# Editing a minibinder against a bacterial acetyltransferase

The target is a bacterial GNAT family acetyltransferase.

Target sequence: MDIRFAQNQDITDILNLLEQVNLIHHQARPDILKEGTKYTYDEVATIIENPQRPILVAVEDNRVLGYMFGVFQETEEDNILVAEKSLYIDDICIDQDARGKHVGQKLYQATKELAADTGCRRITLNVWAFNESAKSFYEKMGMQTFKTTLEDIL

Starting minibinder: MKKKFDFEVKSEELKKLKEEFDELIEFFDEILEKTPNGEEVEEAAEEAEKLLDEYEEILKKNPEDKEIFKEHYEDFLDEVWWFFMNYL

Predicted starting complex, target first:
């Protein structure tokens, strides 16, 4: 199994995984997620060409077993903020049929390596406040709370 | 599908933890055969978190067992990654 950047040949497999994961999440949490996919074919093709939006794929036997959609982010230096680069994990997915292949661990490690190799100070992701188990899982993987977004519902 | 982790464990705490890992993986196999509801997903996620915590606590007490149990832990962690990415 190899981890590499996505190419146009991978788009159909990526879309199938996007649909699979969203259907599972919709069935588990219909109050938050509706049916559909996060991206269309043309949107994925555009993202692949954008160096600020890396997509990593785990590939075996010409099949995509998982992906990570990333976004490079930069904070400009000002009077109080230090300039920094980070890699935001927008979405990470493992094929339901890809059990026992360490796809998640390998994708997560490759994401950290990409961030380090490109001068990022950190990798980040967001977790819904109600999803305490996902937060705890990522903490076990070595992440920490960096900042919290609070809401006042009107 | 039932996963077996053939592994000789030396501490009673790690033997019990291995059994709990195997039980949770069997639950993952069962929910694959049927669409799980949100309560089942949350209970499995909480159990996975609990077992990862227990692993850390046991290895603090028995750091010498880390290498022997490493492969079993990594295989369990793989199942947890798979479950979280698909259901959470």
């Amino acid at each position: 199994m190899d981890i590499r950047f996505a190419q146009n040949q991978d788009i159909t497999d990526i879309l199938n995984l996007l649909e699979q994961v969203n259907l599972i999440h919709h069935q588990a949490r219909p109050d938050i997620l509706k049916e559909g996919t996060k991206y269309t074919y043309d949107e994925v093709a555009t993202i692949i060409e954008n160096p600020q939006r890396p997509i990593l794929v785990a590939v075996e036997d010409n099949r995509v077993l998982g992906y990570m959609f990333g976004v490079f982010q930069e904070t400009e230096e000002d009077n109080i903020l230090v300039a920094e680069k980070s890699l935001y994990i927008d979405d990470i997915c493992i094929d339901q049929d890809a059990r026992g292949k360490h796809v998640g661990q390998k994708l997560y490690q490759a994401t950290k390596e990409l961030a380090a190799d490109t001068g990022c100070r950190r990798i980040t992701l967001n977790v819904w406040a109600f999803n305490e188990s996902a937060k705890s899982f990522y903490e076990k993987m070595g992440m920490q709370t960096f900042k919290t977004t609070l809401e006042d519902i009107l | 599908m039932k996963k077996k982790f053939d592994f000789e464990v030396k501490s009673e705490e790690l033997k019990k933890l291995k059994e709990e890992f195997d039980e949770l993986i069997e639950f993952f196999d069962e929910i694959l055969e049927k669409t799980p509801n949100g309560e089942e997903v949350e209970e499995a996620a909480e159990e996975a978190e609990k077992l990862l915590d227990e692993y850390e606590e046991i290895l603090k007490k028995n750091p010498e067992d880390k290498e022997i149990f490493k492969e079993h832990y990594e295989d369990f962690l793989d199942e947890v990654w798979w479950f979280f990415m698909n259901y959470l």

All structures and binding outcomes here come from computation, not from experiments.

## Helix 2 and the target's Ser136 to Lys140

Step 1, E49V+D53W, gives a plainly better predicted binder than the starting design. On binder helix 2, Glu49 hydrogen-bonded to the target's Ser136, and Asp53 formed a salt bridge with its Lys140. Now Val49 packs against Ser136 and Phe137, while Trp53 takes over the hydrogen bond and lies against Glu139 and Lys140. Covering this partly nonpolar surface may be what helps, though the edits cannot be credited separately. This becomes the current lead.

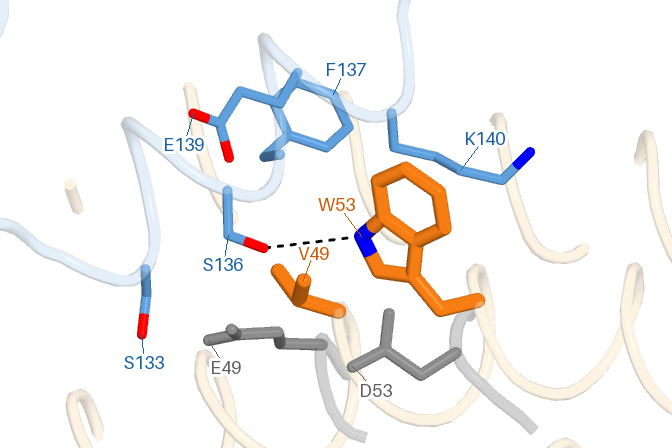
E49V+D53W near the target's Ser136, Phe137 and Lys140, with old side chains gray, new ones orange and target residues blue. Each close-up shows one of several predicted models, with close polar atoms joined by dashes; the text counts only contacts that most of the models share.

## Helix 3 and its neighbors

Step 2 tries L32F+L88K and yields a poorer predicted binder than the current lead. In binder helix 1, Leu32 rested on the target's Gln96 and Arg99; Phe32 trades Arg99 for Gln20, Leu23 and Ile24. At the binder's tip, Leu88 made little contact, whereas Lys88 forms a salt bridge with the target's Asp91. Hydrogen bonds from binder Trp53 and Trp81 disappear, which may offset these gains.

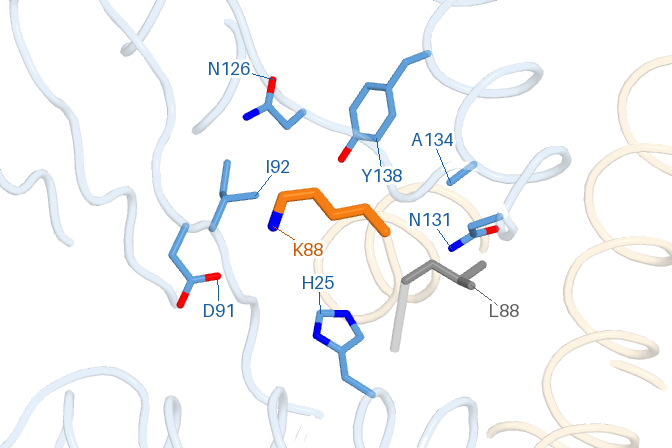
L88K near the target's His25, Asp91 and Tyr138, with the old binder laid onto the new pose.

With E46L+N86D, step 3 is a far poorer predicted binder, and no reliable complex emerges. Binder Glu46 only grazed the target's Ser133, but Asn86, on helix 3, hydrogen-bonded to the backbone of the target's Ile94. Aspartate lacks asparagine's side-chain donor and brings a charge, making it the likelier culprit.

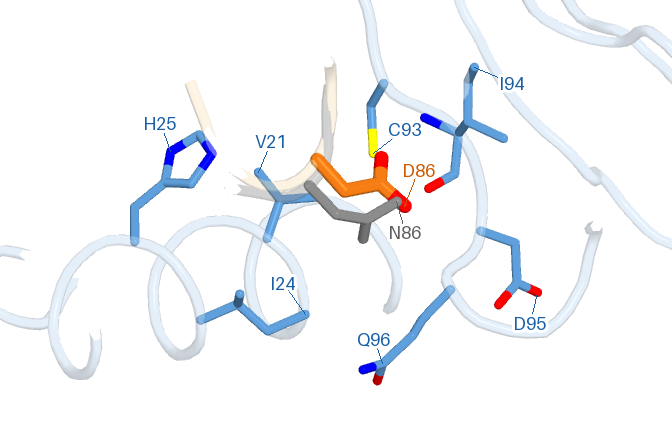
N86D near the target's His25, Ile94 and Gln96, with the variant laid onto the earlier pose.

V80M+W82H, in step 4, also makes a far poorer predicted binder. Binder Met80 meets the target's Phe137 as valine did. Trp82 packed against the target's Gln96 and Arg99 and bonded to the Gln96 backbone; His82 gives up Gln96 and bonds to the backbone of Asp95 and Ala98. Those bonds may not make up for losing the broad indole ring.

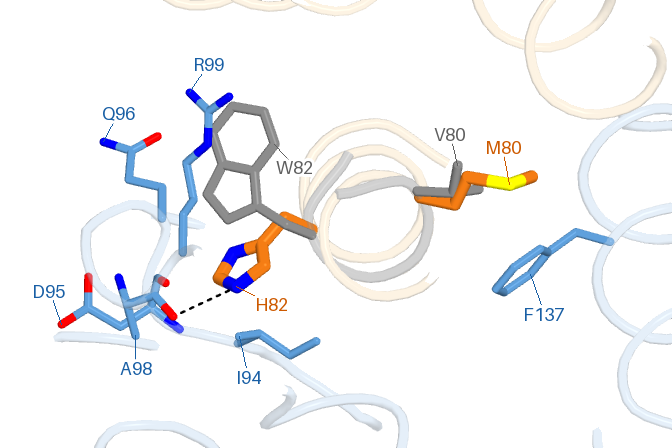
V80M+W82H with the target's Gln96, Ala98, Arg99 and Phe137.

The result of step 5, E79L+F84M, is a poorer predicted binder. Binder Leu79 still touches the target's Arg99 but cannot form glutamate's salt bridge. Phe84 covered the target's Ser133, Ala134 and Phe137, and the flexible Met84 loses Ser133. Either change could contribute.

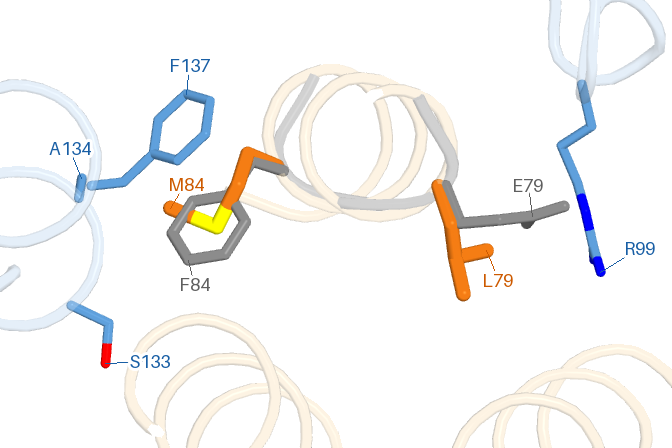
E79L+F84M beside the target's Arg99, Ser133, Ala134 and Phe137.

Step 6 introduces F28Q+D78Q, producing a far poorer predicted binder. Binder position 28 only brushes the target's Arg99 before and after. Asp78 hydrogen-bonded to the backbone of the target's Gly100 and His102, and Gln78 keeps the Gly100 bond but drops the other. A short carboxylate probably suits this loop's backbone amides better, though losing Phe28 could also disturb the binder's own packing.

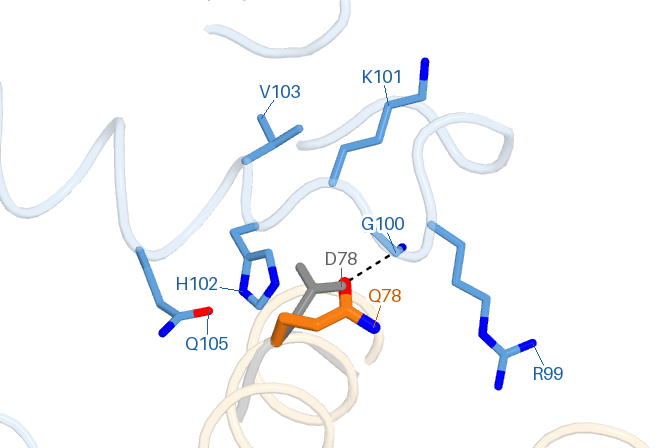
D78Q at the target's Gly100, Lys101 and His102.

For step 7, F28M+D75K, the outcome is a poorer predicted binder. Binder Met28 makes no lasting target contact, and Lys75, like the aspartate before it, hardly reaches the target's His102. Yet the binder shifts, breaking its Asp29 salt bridge to the target's Arg99. The edited residues' own contacts do not explain this.

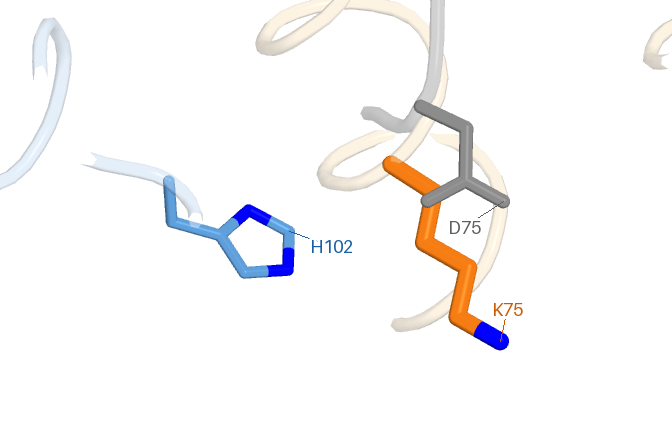
D75K beside the target's His102.

Step 8 combines D78K+W81L and is a far poorer predicted binder, with no trustworthy placement on the target. Binder Trp81 filled a pocket lined by the target's Gly104, Gln105, Tyr108, Phe137, Tyr138 and Met141, which leucine probably underfills. Lysine, meanwhile, cannot accept backbone hydrogen bonds as Asp78 did. Either loss might be enough.

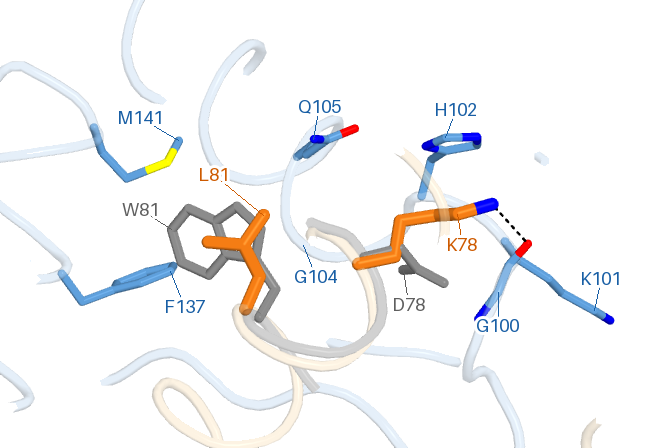
D78K+W81L with the target's Gly100, His102, Gln105, Phe137 and Met141.

A far poorer predicted binder also comes from step 9, F28W+E79K. Neither new binder residue holds a target contact. Phe28 had little to lose there, but Lys79 removes the salt bridge to the target's Arg99 and puts a positive charge near it, a plausible source of repulsion.

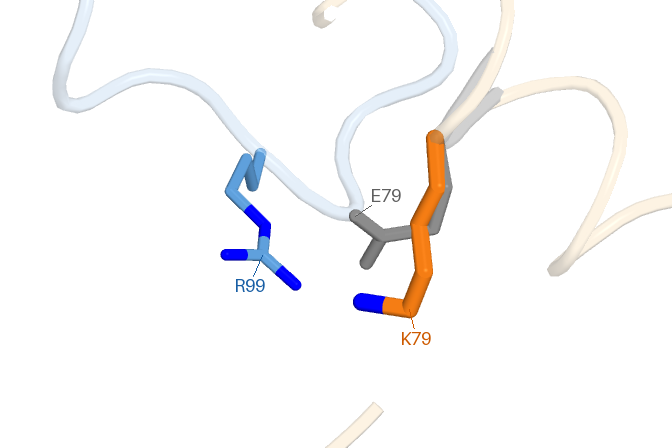
E79K beside the target's Arg99.

In step 10, E79D+F84L gives a far poorer predicted binder. The shorter binder Asp79 preserves the salt bridge to the target's Arg99, while Leu84 loses the target's Ser133, as methionine did. Binder Asp29 and Val49 lose contacts too. Keeping the charge at 79 is not enough here, perhaps because its reach or the ring at 84 helps seat the helix.

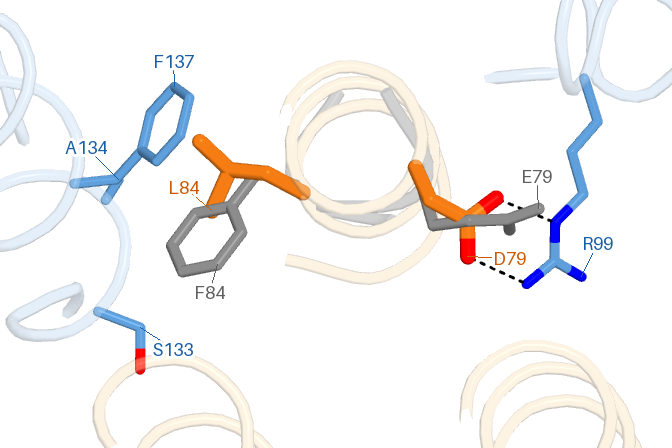
E79D+F84L with the target's Arg99, Ser133, Ala134 and Phe137.

L52V+D75E makes step 11 a poorer predicted binder. On binder helix 2, Leu52 spanned the target's Phe137 and Lys140, but the shorter valine reaches only Lys140. Binder Glu75 remains marginal to the target's His102, so reduced cover of Phe137 seems the likelier cause.

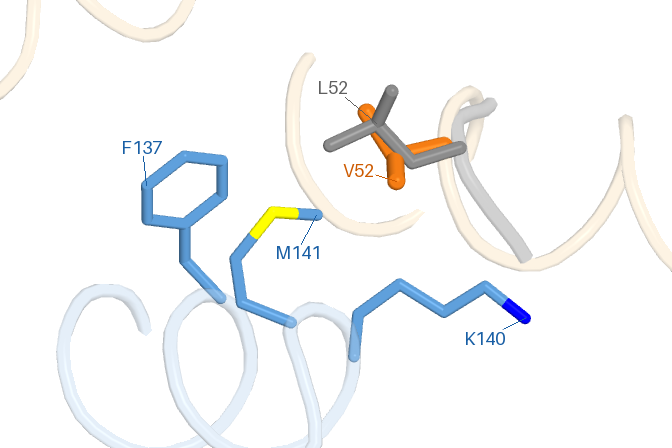
L52V near the target's Phe137, Lys140 and Met141.

Step 12, V41A+F84H, is a far poorer predicted binder. Binder position 41 loses its faint contact with the target's Ala28. His84 gains a hydrogen bond to the target's Tyr138 but leaves Ser133, and the binder moves. Every replacement for Phe84 so far has lost Ser133, suggesting that its large nonpolar ring fits best, though none was tried alone.

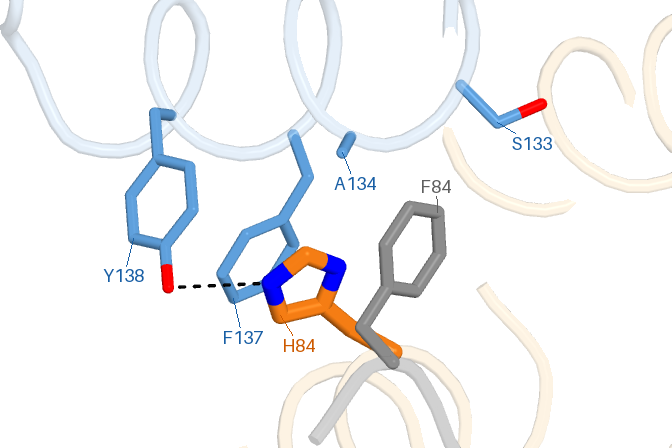
F84H among the target's Ser133, Ala134, Phe137 and Tyr138.

E79W+V80W, in step 13, leads to a far poorer predicted binder. Binder Trp79 swaps the salt bridge with the target's Arg99 for simple packing. Trp80 touches the target's Phe137, as valine did, while binder Val49 loses that contact. The extra bulk may crowd out a useful neighbor.

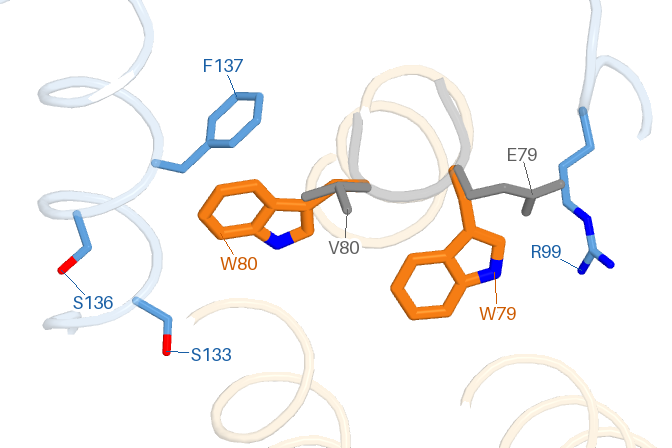
E79W+V80W near the target's Arg99, Ser136 and Phe137.

## The rim of the interface

Step 14 brings M1Y+A45E and a poorer predicted binder. Both binder positions were peripheral. Tyr1 now packs on the target's Arg99 and Gly100, and Glu45, on helix 2, pairs with its Arg29. However, binder Trp81 and Tyr87 lose hydrogen bonds to the target's Gln105 and Gln96, so the rim may be gaining at the center's expense.

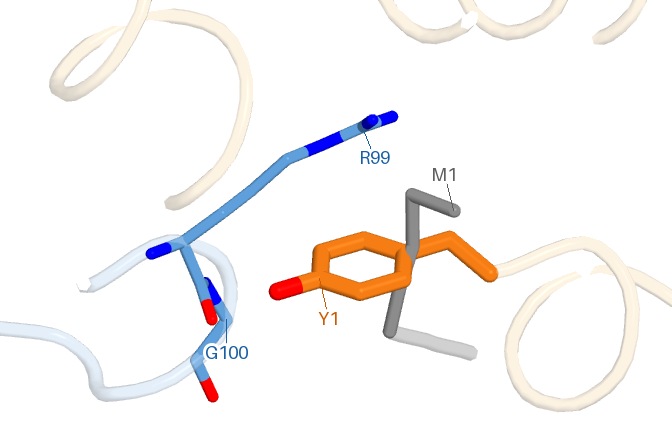
M1Y beside the target's Arg99 and Gly100.

Step 15 brings L32P+A45G and a plainly better predicted binder. Binder Pro32 gives up leucine's packing on the target's Gln96 and Arg99, and Gly45, like alanine, scarcely meets the target's Ser133. The gain appears nearby, where binder Glu42 now packs on Ser133 and hydrogen-bonds to its side chain and backbone. Proline and glycine usually weaken helices, but here they may let the binder settle differently. The pair carries forward as the current lead.

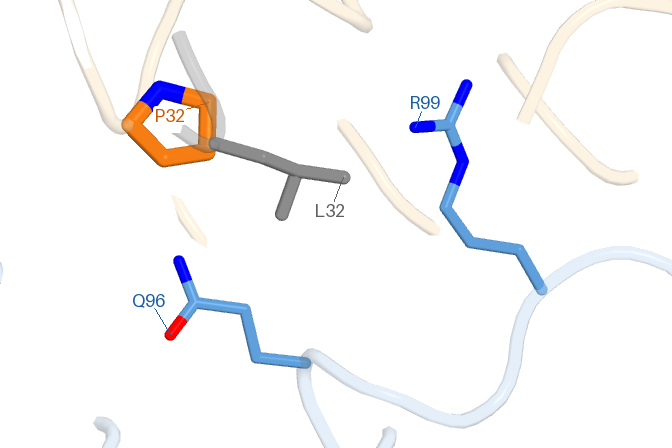
L32P near the target's Gln96 and Arg99.

Against that lead, step 16, M1L+Y73R, is a poorer predicted binder. Binder Leu1 gains packing on the target's Arg99, where methionine had no stable contact. On helix 3, Arg73 loses tyrosine's slight touch on the target's Lys140. The contacts offer no clear reason for the decline.

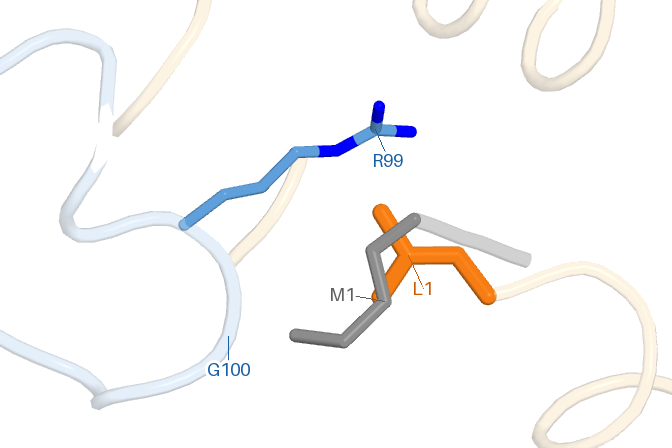
M1L near the target's Arg99 and Gly100.

## Lys140 and the Ile92 strand

Step 17, W53D+M85L, is a comparable predicted binder, and the current lead stays. Binder Asp53 keeps tryptophan's contact with the target's Lys140 and restores the salt bridge. Leu85 packs on the target's Ile92 and Ile94 just as methionine did. Unless the edits cancel out, both positions have some latitude, hinting that Val49 mattered more in step 1.

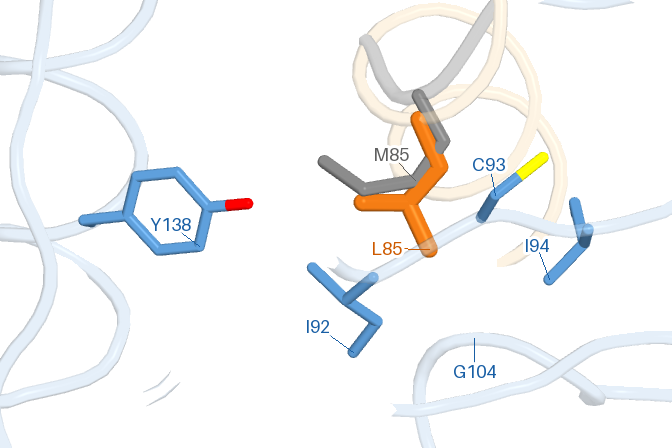
M85L beside the target's Ile92, Ile94 and Tyr138.

## What this target wants

The best design, from step 15, carries L32P+A45G+E49V+D53W. It is a far better predicted binder than the start, with a confidently modelled interface.

Final minibinder: MKKKFDFEVKSEELKKLKEEFDELIEFFDEIPEKTPNGEEVEEAGEEAVKLLWEYEEILKKNPEDKEIFKEHYEDFLDEVWWFFMNYL

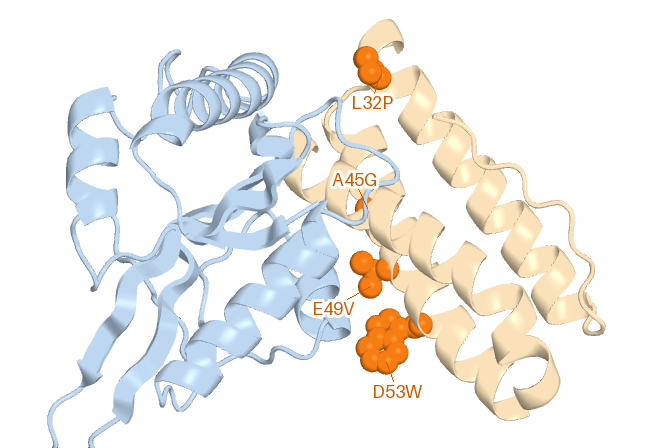
The final complex, with the target pale blue, the binder pale orange and side chains that differ from the start as orange spheres.

The predictions favor keeping binder helix 3 intact, though paired edits make each position's role an inference. It needs large aromatics: Trp81 in the pocket by the target's Tyr108, Trp82 against Gln96 and Arg99, and Phe84 over Ser133 to Phe137. Binder position 80 suits a compact valine, and 85 accepts methionine or leucine. Polar anchors complete the fit, with binder Asp78 and Asn86 bonding to target backbone, and Glu79 and Asp29 pairing with the target's Arg99.

On binder helix 2, the predictions favor nonpolar Val49 and Leu52 over the target's Phe137, Glu42 at its Ser133, and either tryptophan or aspartate at 53 facing its Lys140. Small residues at binder positions 32 and 45 work as a pair.

The models argue against shrinking the aromatic anchors, replacing binder Phe28, removing or reversing the charges at 78 and 79, and adding rim contacts that cost central hydrogen bonds.